# Fitting a nanobody to the helices of a CHAD domain

How does a binder grip a surface that mixes positive charges, negative charges and small nonpolar patches? Charged groups are costly to take out of water unless they find partners, while nonpolar patches need a close fit. This is the problem posed by a mostly helical site on our target, a CHAD domain-containing protein from Streptomyces. Every structure and binding effect described here is computed, not measured.

Target sequence: MRASQRDADTLTAFEPLRYGARHLLATAETKLAQLPQNTVQSRWVYQLGVLRDALDRLDELHERWLATQDALPTTARPGTADFDDPLAEHHAESWSYLDDWATHGKTLREINSAARKARSPLAPIPLPAPLRRTAARK

Starting nanobody: QVQLVQSGGGLVQAGGSLRLSCAASVRISDILSMGWYRQAPGKQRELVADIFRNGATLYADSGKGRFTISRDNAKNTVYLQMNRLKPEDTAVYYCHAQLSEDPDDRAWGQGTQVTVSS

The predicted pose of the binder on its target:
């Protein structure tokens, strides 16, 4: 019961973190795209790719968990094996993707710092995102 | 409403080469990044390569050293050159564009089949 409740509470805490992480990543990618290419470290590009893949995998894993939850019998509650076993598998996989963020997440701060240095008081203002009229609903 | 129109693809023997093309309906110099994802049957769509507006390129490990992404701003087209193809490269390849800093502001091409036979 306590381990099952902690696992359920951990998953619930992931939702606002995933949303925020997706926006932090998008901001860093935007800033990287605006830097002079010769100032971009190749490591940053690789690490952004790892972070993006981890979020994509976490999103897919979240959808699988929701489908698993919907398929459980009504007696499957925290503390029962029918709930706890699928949740434990979900939790174990989630940690591998979170570890990628712990390992590579500092690159977001490095890119932000490089973007601030490029925006000295005399530097041109970066192009705003977005540059098009069409919204994302496609 | 940005359209991405793909061309290229097809069937090739292992060790062969293909070039994929993706033409955008807007200036690609205005798009934050463009590239390709691929999806093999029963698998999640995965990144293959991406090129950012400033020219920086990102390659997934699976194609690194074999695939080259490039662009021609005058033709509003991005290219993926795939060399030394392997059967595990068989997938539907989707052109992708990140249009703004809003992570939901994306465009996708129609998809093109790449099949690599042994």
């Amino acid at each position: 019961m306590r381990a099952s409740q902690r696992d359920a509470d951990t998953l619930t805490a992931f939702e606002p973190l995933r949303y925020g992480a997706r926006h932090l990543l998008a901001t860093a990618e935007t800033k990287l795209a605006q830097l002079p290419q010769n100032t971009v470290q190749s490591r940053w590009v690789y690490q952004l790719g790892v972070l993006r893949d981890a979020l994509d995998r976490l999103d897919e894993l979240h959808e699988r968990w929701l489908a698993t939850q919907d398929a459980l019998p009504t007696t499957a509650r925290p503390g029962t094996a029918d709930f706890d076993d699928p949740l434990a598998e979900h939790h174990a996989e989630s940690w591998s993707y979170l570890d990628d963020w712990a390992t590579h997440g500092k690159t977001l701060r490095e890119i932000n710092s490089a973007a601030r240095k490029a925006r000295s008081p005399l530097a041109p203002i970066p192009l705003p995102a977005p540059l098009r009229r069409t919204a994302a609903r496609k | 409403q940005v359209q991405l129109v793909q061309s290229g693809g097809g069937l090739v023997q292992a060790g062969g080469s293909l070039r994929l093309s993706c033409a955008a309906s807007v200036r690609i110099s205005d798009i934050l990044s463009m590239g390709w994802y691929r999806q093999a049957p029963g698998k999640q769509r995965e990144l293959v390569a991406d090129i950012f507006r400033n020219g920086a390129t990102l390659y997934a490990d699976s194609g690194k050293g074999r695939f080259t992404i490039s662009r021609d701003n005058a033709k509003n087209t991005v290219y993926l050159q795939m060399n030394r193809l392997k059967p595990e490269d068989t997938a539907v390849y989707y052109c992708h564009a990140q249009l703004s800093e809003d992570p939901d502001d994306r465009a996708w091409g129609q998809g093109t089949q790449v099949t690599v036979s042994s």

Numbering runs sequentially along each chain, without an antibody scheme. The nanobody meets the target through its framework and its three binding loops, CDR1, CDR2 and CDR3. Each round makes one replacement in the best design so far, and only those that rank higher are carried forward.

## Round 1: What does Leu32Ile do in CDR1?

Result: The design ranks higher, and Ile32 is carried forward. Both side chains rest against the target's Thr30. Isoleucine branches closer to the backbone and may fit there more snugly, though the unchanged contact does not explain the gain.

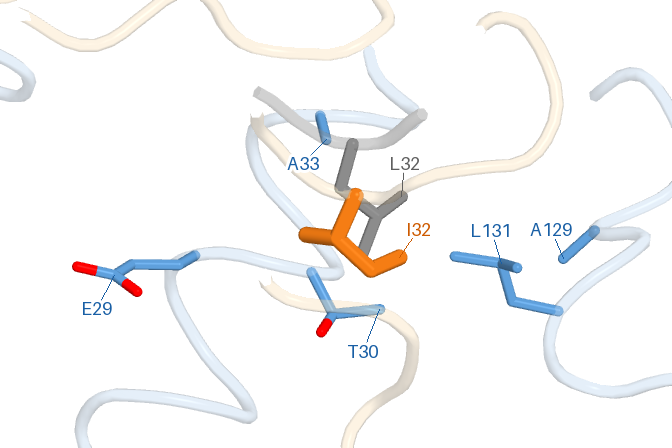
Leu32Ile, with the old side chain in gray, the new one in orange, and target residues including Glu29, Thr30 and Ala33 in blue. These views use one predicted model apiece and draw its polar contacts as dashes; the text goes by what most predictions agree on, which may be fewer bonds.

## Round 2: How does Glu101His fare in CDR3?

Result: Computed binding goes down sharply. Glu101 lies against the target's Thr30, whereas the histidine variant cannot be placed reliably on the target. A mostly neutral ring may be a poor substitute for a flexible, negatively charged arm.

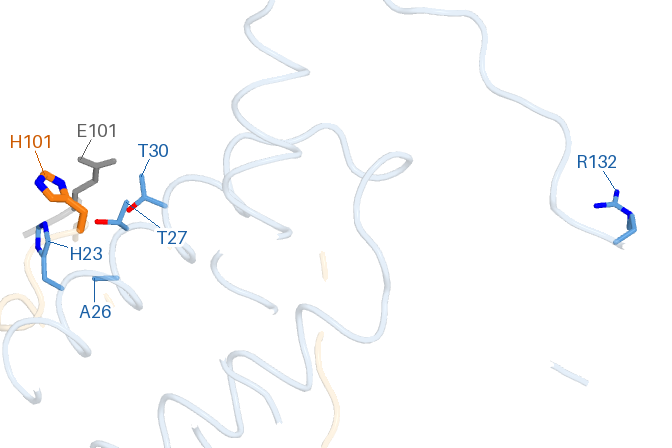
Glu101His near the target's His23, Ala26, Thr27 and Thr30.

## Round 3: Does Arg27Lys in CDR1 make a difference?

Result: It is predicted to be harmless, but brings no gain, so Arg27 stays. Neither side chain keeps up a contact with the target, and the positive charge is preserved.

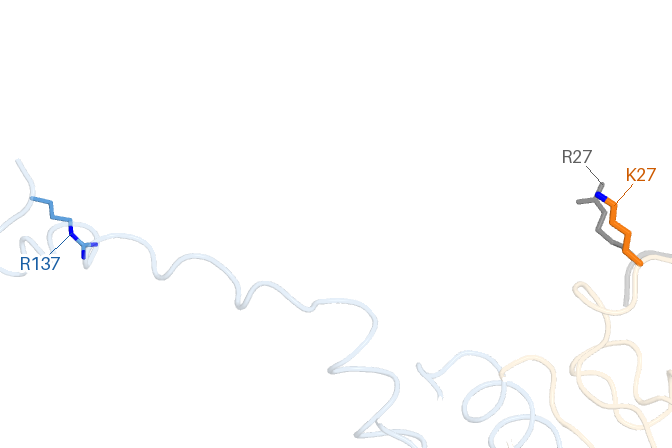
Arg27Lys with the target's Arg137.

## Round 4: What follows from Arg53Trp in CDR2?

Result: The variant ranks far lower. Arg53 only grazes the target's Ala33 and Gln34, yet with tryptophan no dependable binding arrangement emerges. The rigid double ring may be hard to accommodate between the binder's Phe52 and Asn54, which both contact the target.

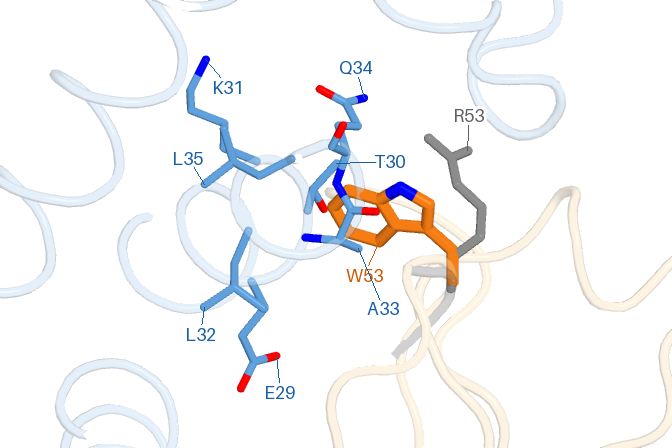
Arg53Trp, with the variant overlaid on the earlier pose, near the target's Ala33 and Gln34.

## Round 5: How does Asp30Ser in CDR1 compare?

Result: The ranking is essentially unchanged, and Asp30 stays. Neither residue engages the target steadily, which suggests that this negative charge matters little to the interface.

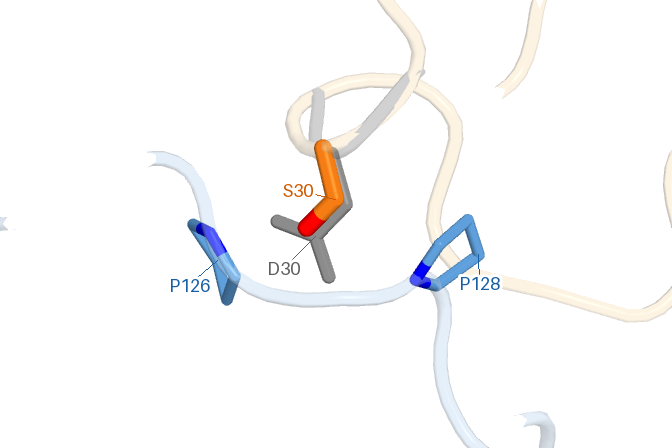
Asp30Ser, with the old binder overlaid on the new pose, near the target's Pro126 and Pro128.

## Round 6: What happens with Asp50Tyr in CDR2?

Result: This replacement is predicted to be very harmful. Asp50 forms a salt bridge, a pairing of opposite charges, with the target's Arg52. Tyrosine merely brushes that arginine and has no charge to offer, which probably accounts for the loss.

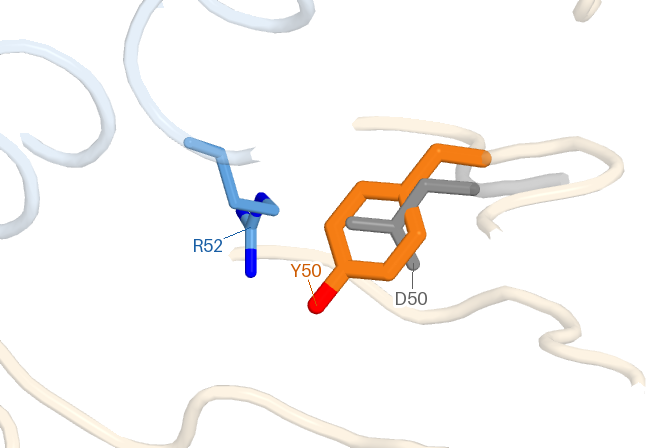
Asp50Tyr beside the target's Arg52.

## Round 7: What does Leu58Phe do in CDR2?

Result: Computed binding goes up, and Phe58 joins Ile32 in the best design so far. Leucine covers the target's Val45 and Gly49, while phenylalanine also reaches its Tyr46. Glycine leaves an open spot on a helix, which a broad, flat ring plausibly fills better.

Framework contacts shift too. The binder gains hydrogen bonds from Tyr37 to the target's Asp56, and from Gln44 to the target's Tyr97 and Arg57 backbone. It loses one between its Arg45 backbone and the target's Arg57.

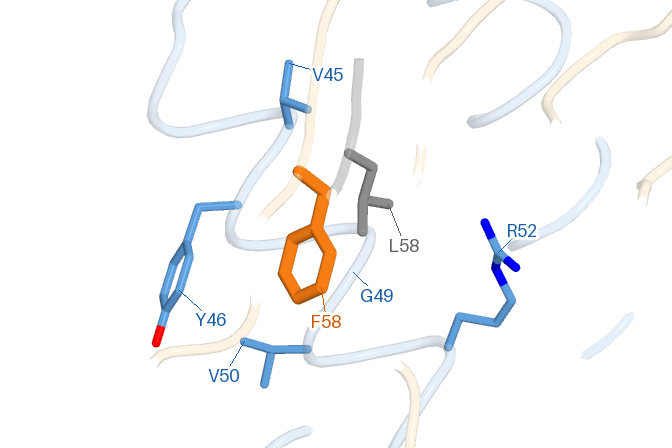
Leu58Phe with the target's Val45, Tyr46 and Gly49.

## Round 8: How does Asn54Ser fare in CDR2?

Result: It ranks far below the best design so far. Asn54 hydrogen-bonds to the target's backbone at Leu32 and Leu35 and sits against its Ala33. Serine holds no lasting contact, and the nanobody binds in a different pose. Its short hydroxyl side chain probably cannot reproduce the amide's bonds.

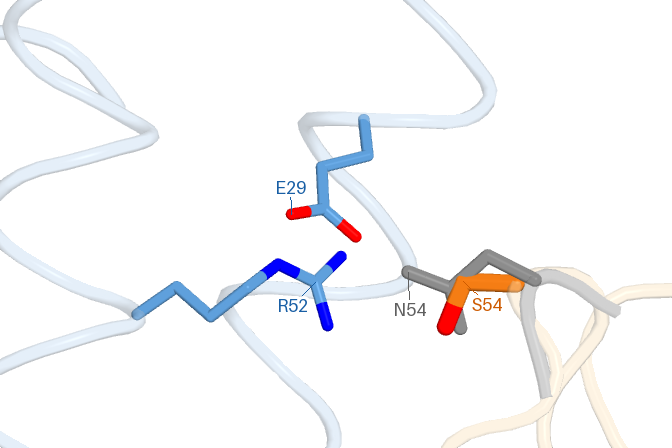
Asn54Ser, with the old binder overlaid on the new pose, near the target's Glu29 and Arg52.

## Round 9: What is the effect of Pro103Thr in CDR3?

Result: Computed binding goes down steeply. Pro103 nestles against the target's Arg22, His23 and Ala26, and threonine maintains none of these contacts. Hydrogen bonds from the binder's Tyr37 and Gln44 to the target's Arg52 and Glu60, respectively, also disappear. Proline's ring may both supply a compact surface and hold the loop in shape.

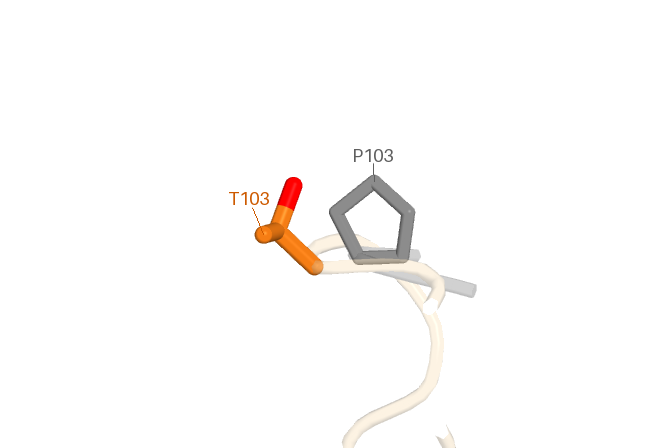
Pro103Thr, with the old binder overlaid on the new pose and no target residue near enough to draw.

## Round 10: Does Gly55Phe in CDR2 make a difference?

Result: The replacement is predicted to be harmless, with no real benefit, so Gly55 stays. Both residues only skim the target's Gln37. There seems to be room for a ring, but little for it to grip.

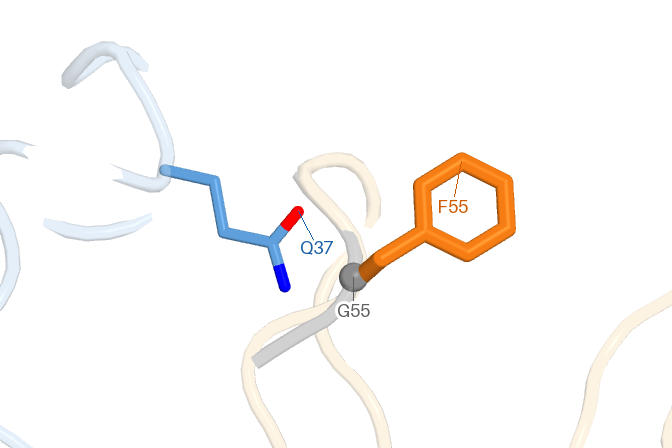
Gly55Phe beside the target's Gln37.

## Round 11: How does Thr57Tyr in CDR2 compare?

Result: The design ranks lower. Either residue makes only glancing contact with the target's Val45, so the cost appears to be indirect. The binder's Phe52 loses its contact with that valine, and its Gln44 and Asp61 lose hydrogen bonds to the target's Glu60 and Tyr46, respectively.

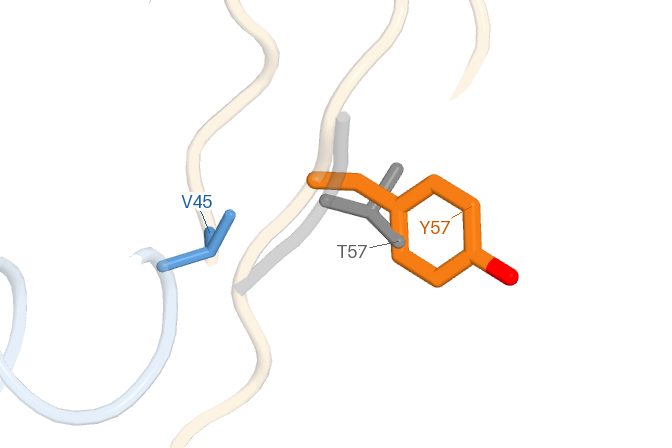
Thr57Tyr beside the target's Val45.

## Round 12: What happens with Arg106Asn in CDR3?

Result: It is predicted to be strongly harmful. Arg106 lies near like charges on the target's Arg22 and Arg52, but forms a salt bridge with its Asp56. Asparagine makes no stable contact, suggesting that the bridge outweighs the repulsion. The binder also loses Tyr37's hydrogen bond to the target's Arg52, and Gln44's packing and backbone bond with the target's Arg57.

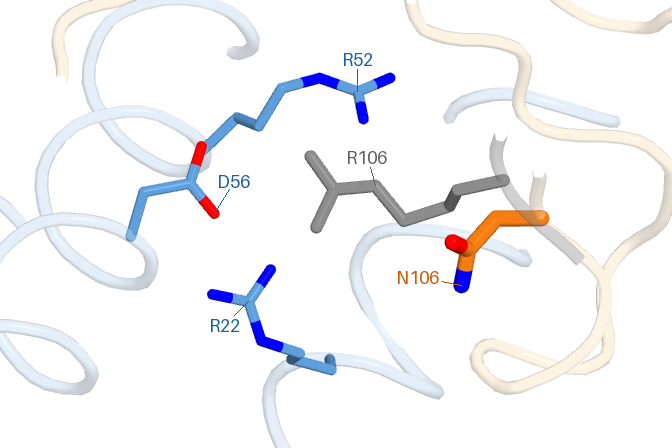
Arg106Asn with the target's Arg22, Arg52 and Asp56.

## Round 13: What does Pro103Phe do in CDR3?

Result: The variant ranks far lower. Proline's fit against the target's Arg22, His23 and Ala26 gives way to a complex with no trustworthy pose. Since threonine also fares badly, proline's shape and backbone constraint seem more important than nonpolar bulk.

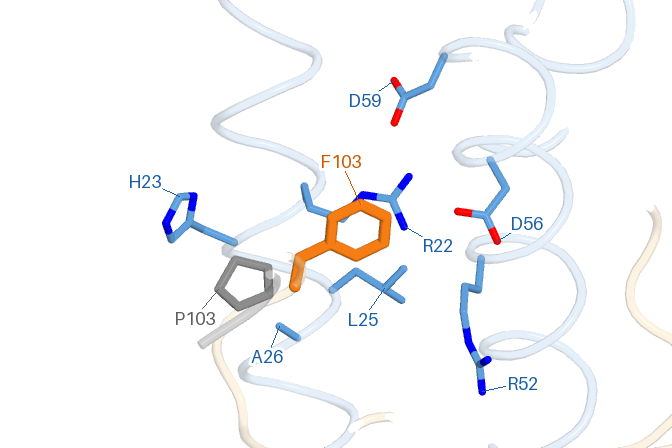
Pro103Phe, with the variant overlaid on the earlier pose, near the target's Arg22, His23 and Ala26.

## Round 14: What follows from Asn54Phe in CDR2?

Result: Computed binding goes down by a wide margin. Phenylalanine's ring cannot make asparagine's hydrogen bonds to the target's Leu32 and Leu35 backbone, and the nanobody's placement becomes uncertain. Together with the serine result, this points to a need for a polar group with the appropriate reach.

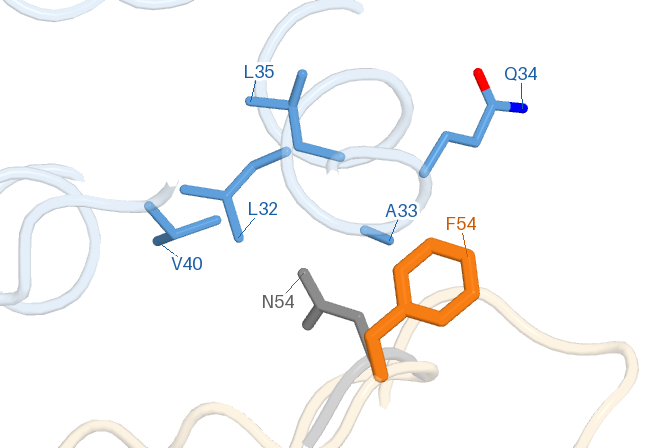
Asn54Phe, with the variant overlaid on the earlier pose, near the target's Leu32, Ala33 and Leu35.

## Round 15: How does Ser100Tyr fare in CDR3?

Result: This design ranks much lower. Ser100 has only faint contact with the target's Thr30, yet the tyrosine variant finds no convincing pose. That contact explains little, although a large ring might disturb the loop carrying the binder's Glu101 and Pro103.

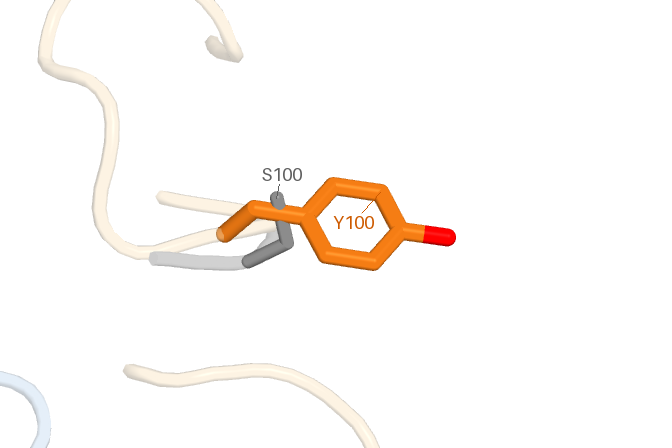
Ser100Tyr, with the variant overlaid on the earlier pose and no target residue near enough to draw.

## Round 16: What is the effect of Arg106Gln in CDR3?

Result: The replacement is predicted to be very harmful. Glutamine is longer than asparagine but likewise neutral, and no lasting contact replaces the salt bridge to the target's Asp56. Positive charge with long reach thus appears important.

Elsewhere, the binder's Glu46 loses its salt bridge to the target's Arg57. The binder's Gln44 gains a hydrogen bond to that arginine, but loses those to its backbone and to the target's Tyr97.

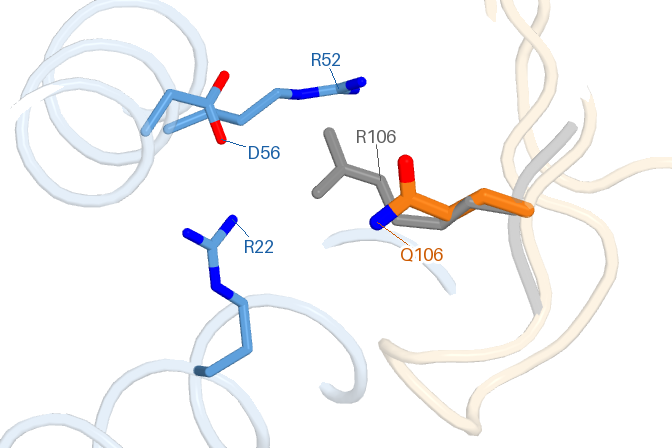
Arg106Gln with the target's Arg22, Arg52 and Asp56.

## Round 17: How does Glu101Asp in CDR3 compare?

Result: It ranks far lower. In the best design so far, Glu101 hydrogen-bonds to the target's Thr27 and leans on its Thr30. Aspartate instead forms salt bridges with the target's Lys31 and Arg119 in a different pose. With histidine also faring badly, the original fit probably depends on glutamate's length as well as its acidic group.

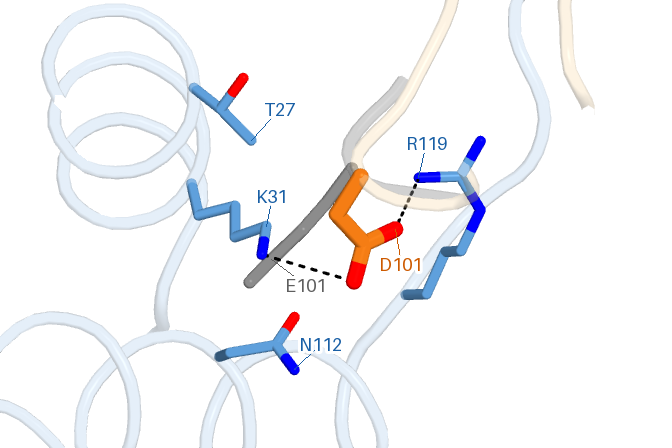
Glu101Asp, with the old binder overlaid on the new pose, near the target's Thr27, Lys31 and Arg119.

## Round 18: What does Gly55Ser do in CDR2?

Result: Computed binding goes down. Glycine's light touch on the target's Gln37 becomes a backbone hydrogen bond, but the binder's Gln44 loses its bond to the target's Glu60. The local contacts do not explain why serine costs something where phenylalanine does not.

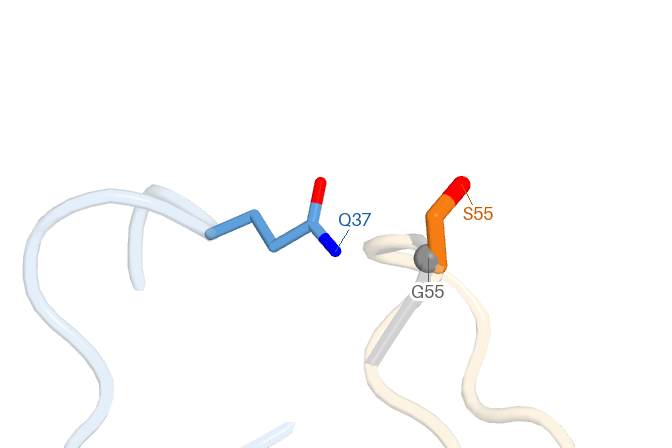
Gly55Ser, with the old binder overlaid on the new pose, beside the target's Gln37.

## What this target wants from a binder

The best design overall is Leu32Ile/Leu58Phe. It ranks far higher than the starting nanobody, and its interface is predicted with confidence.

Final sequence: QVQLVQSGGGLVQAGGSLRLSCAASVRISDIISMGWYRQAPGKQRELVADIFRNGATFYADSGKGRFTISRDNAKNTVYLQMNRLKPEDTAVYYCHAQLSEDPDDRAWGQGTQVTVSS

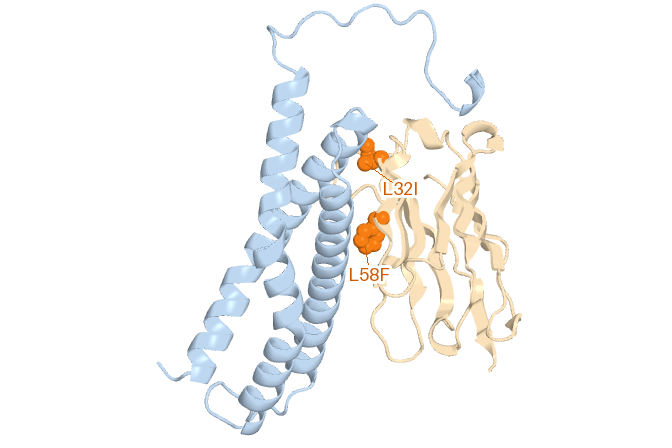
The final complex, with the target in pale blue, the binder in pale orange and the Leu32Ile/Leu58Phe side chains as orange spheres.

For packing, the predictions favor isoleucine at binder position 32 against the target's Thr30, and phenylalanine at 58 over its Val45, Tyr46 and Gly49. Proline suits position 103, where both alternatives rank far lower.

The favored polar residues match their partners in chemistry and reach. The binder's Asp50 and Arg106 pair with the target's Arg52 and Asp56, its Asn54 bonds to exposed target backbone, and its Glu101 reaches the target's Thr27. The binder's Phe52 and His96, along with framework residues Tyr37, Gln44, Glu46, Leu47 and Asp61, complete the modelled interface, though no round tests them directly.

The predictions argue against shortening or neutralizing those polar anchors, against tryptophan at binder position 53 or tyrosine at 57 or 100, and against serine at 55. They favor modest changes in shape where a nonpolar side chain already meets the target, with the salt bridges and polar anchors kept in place.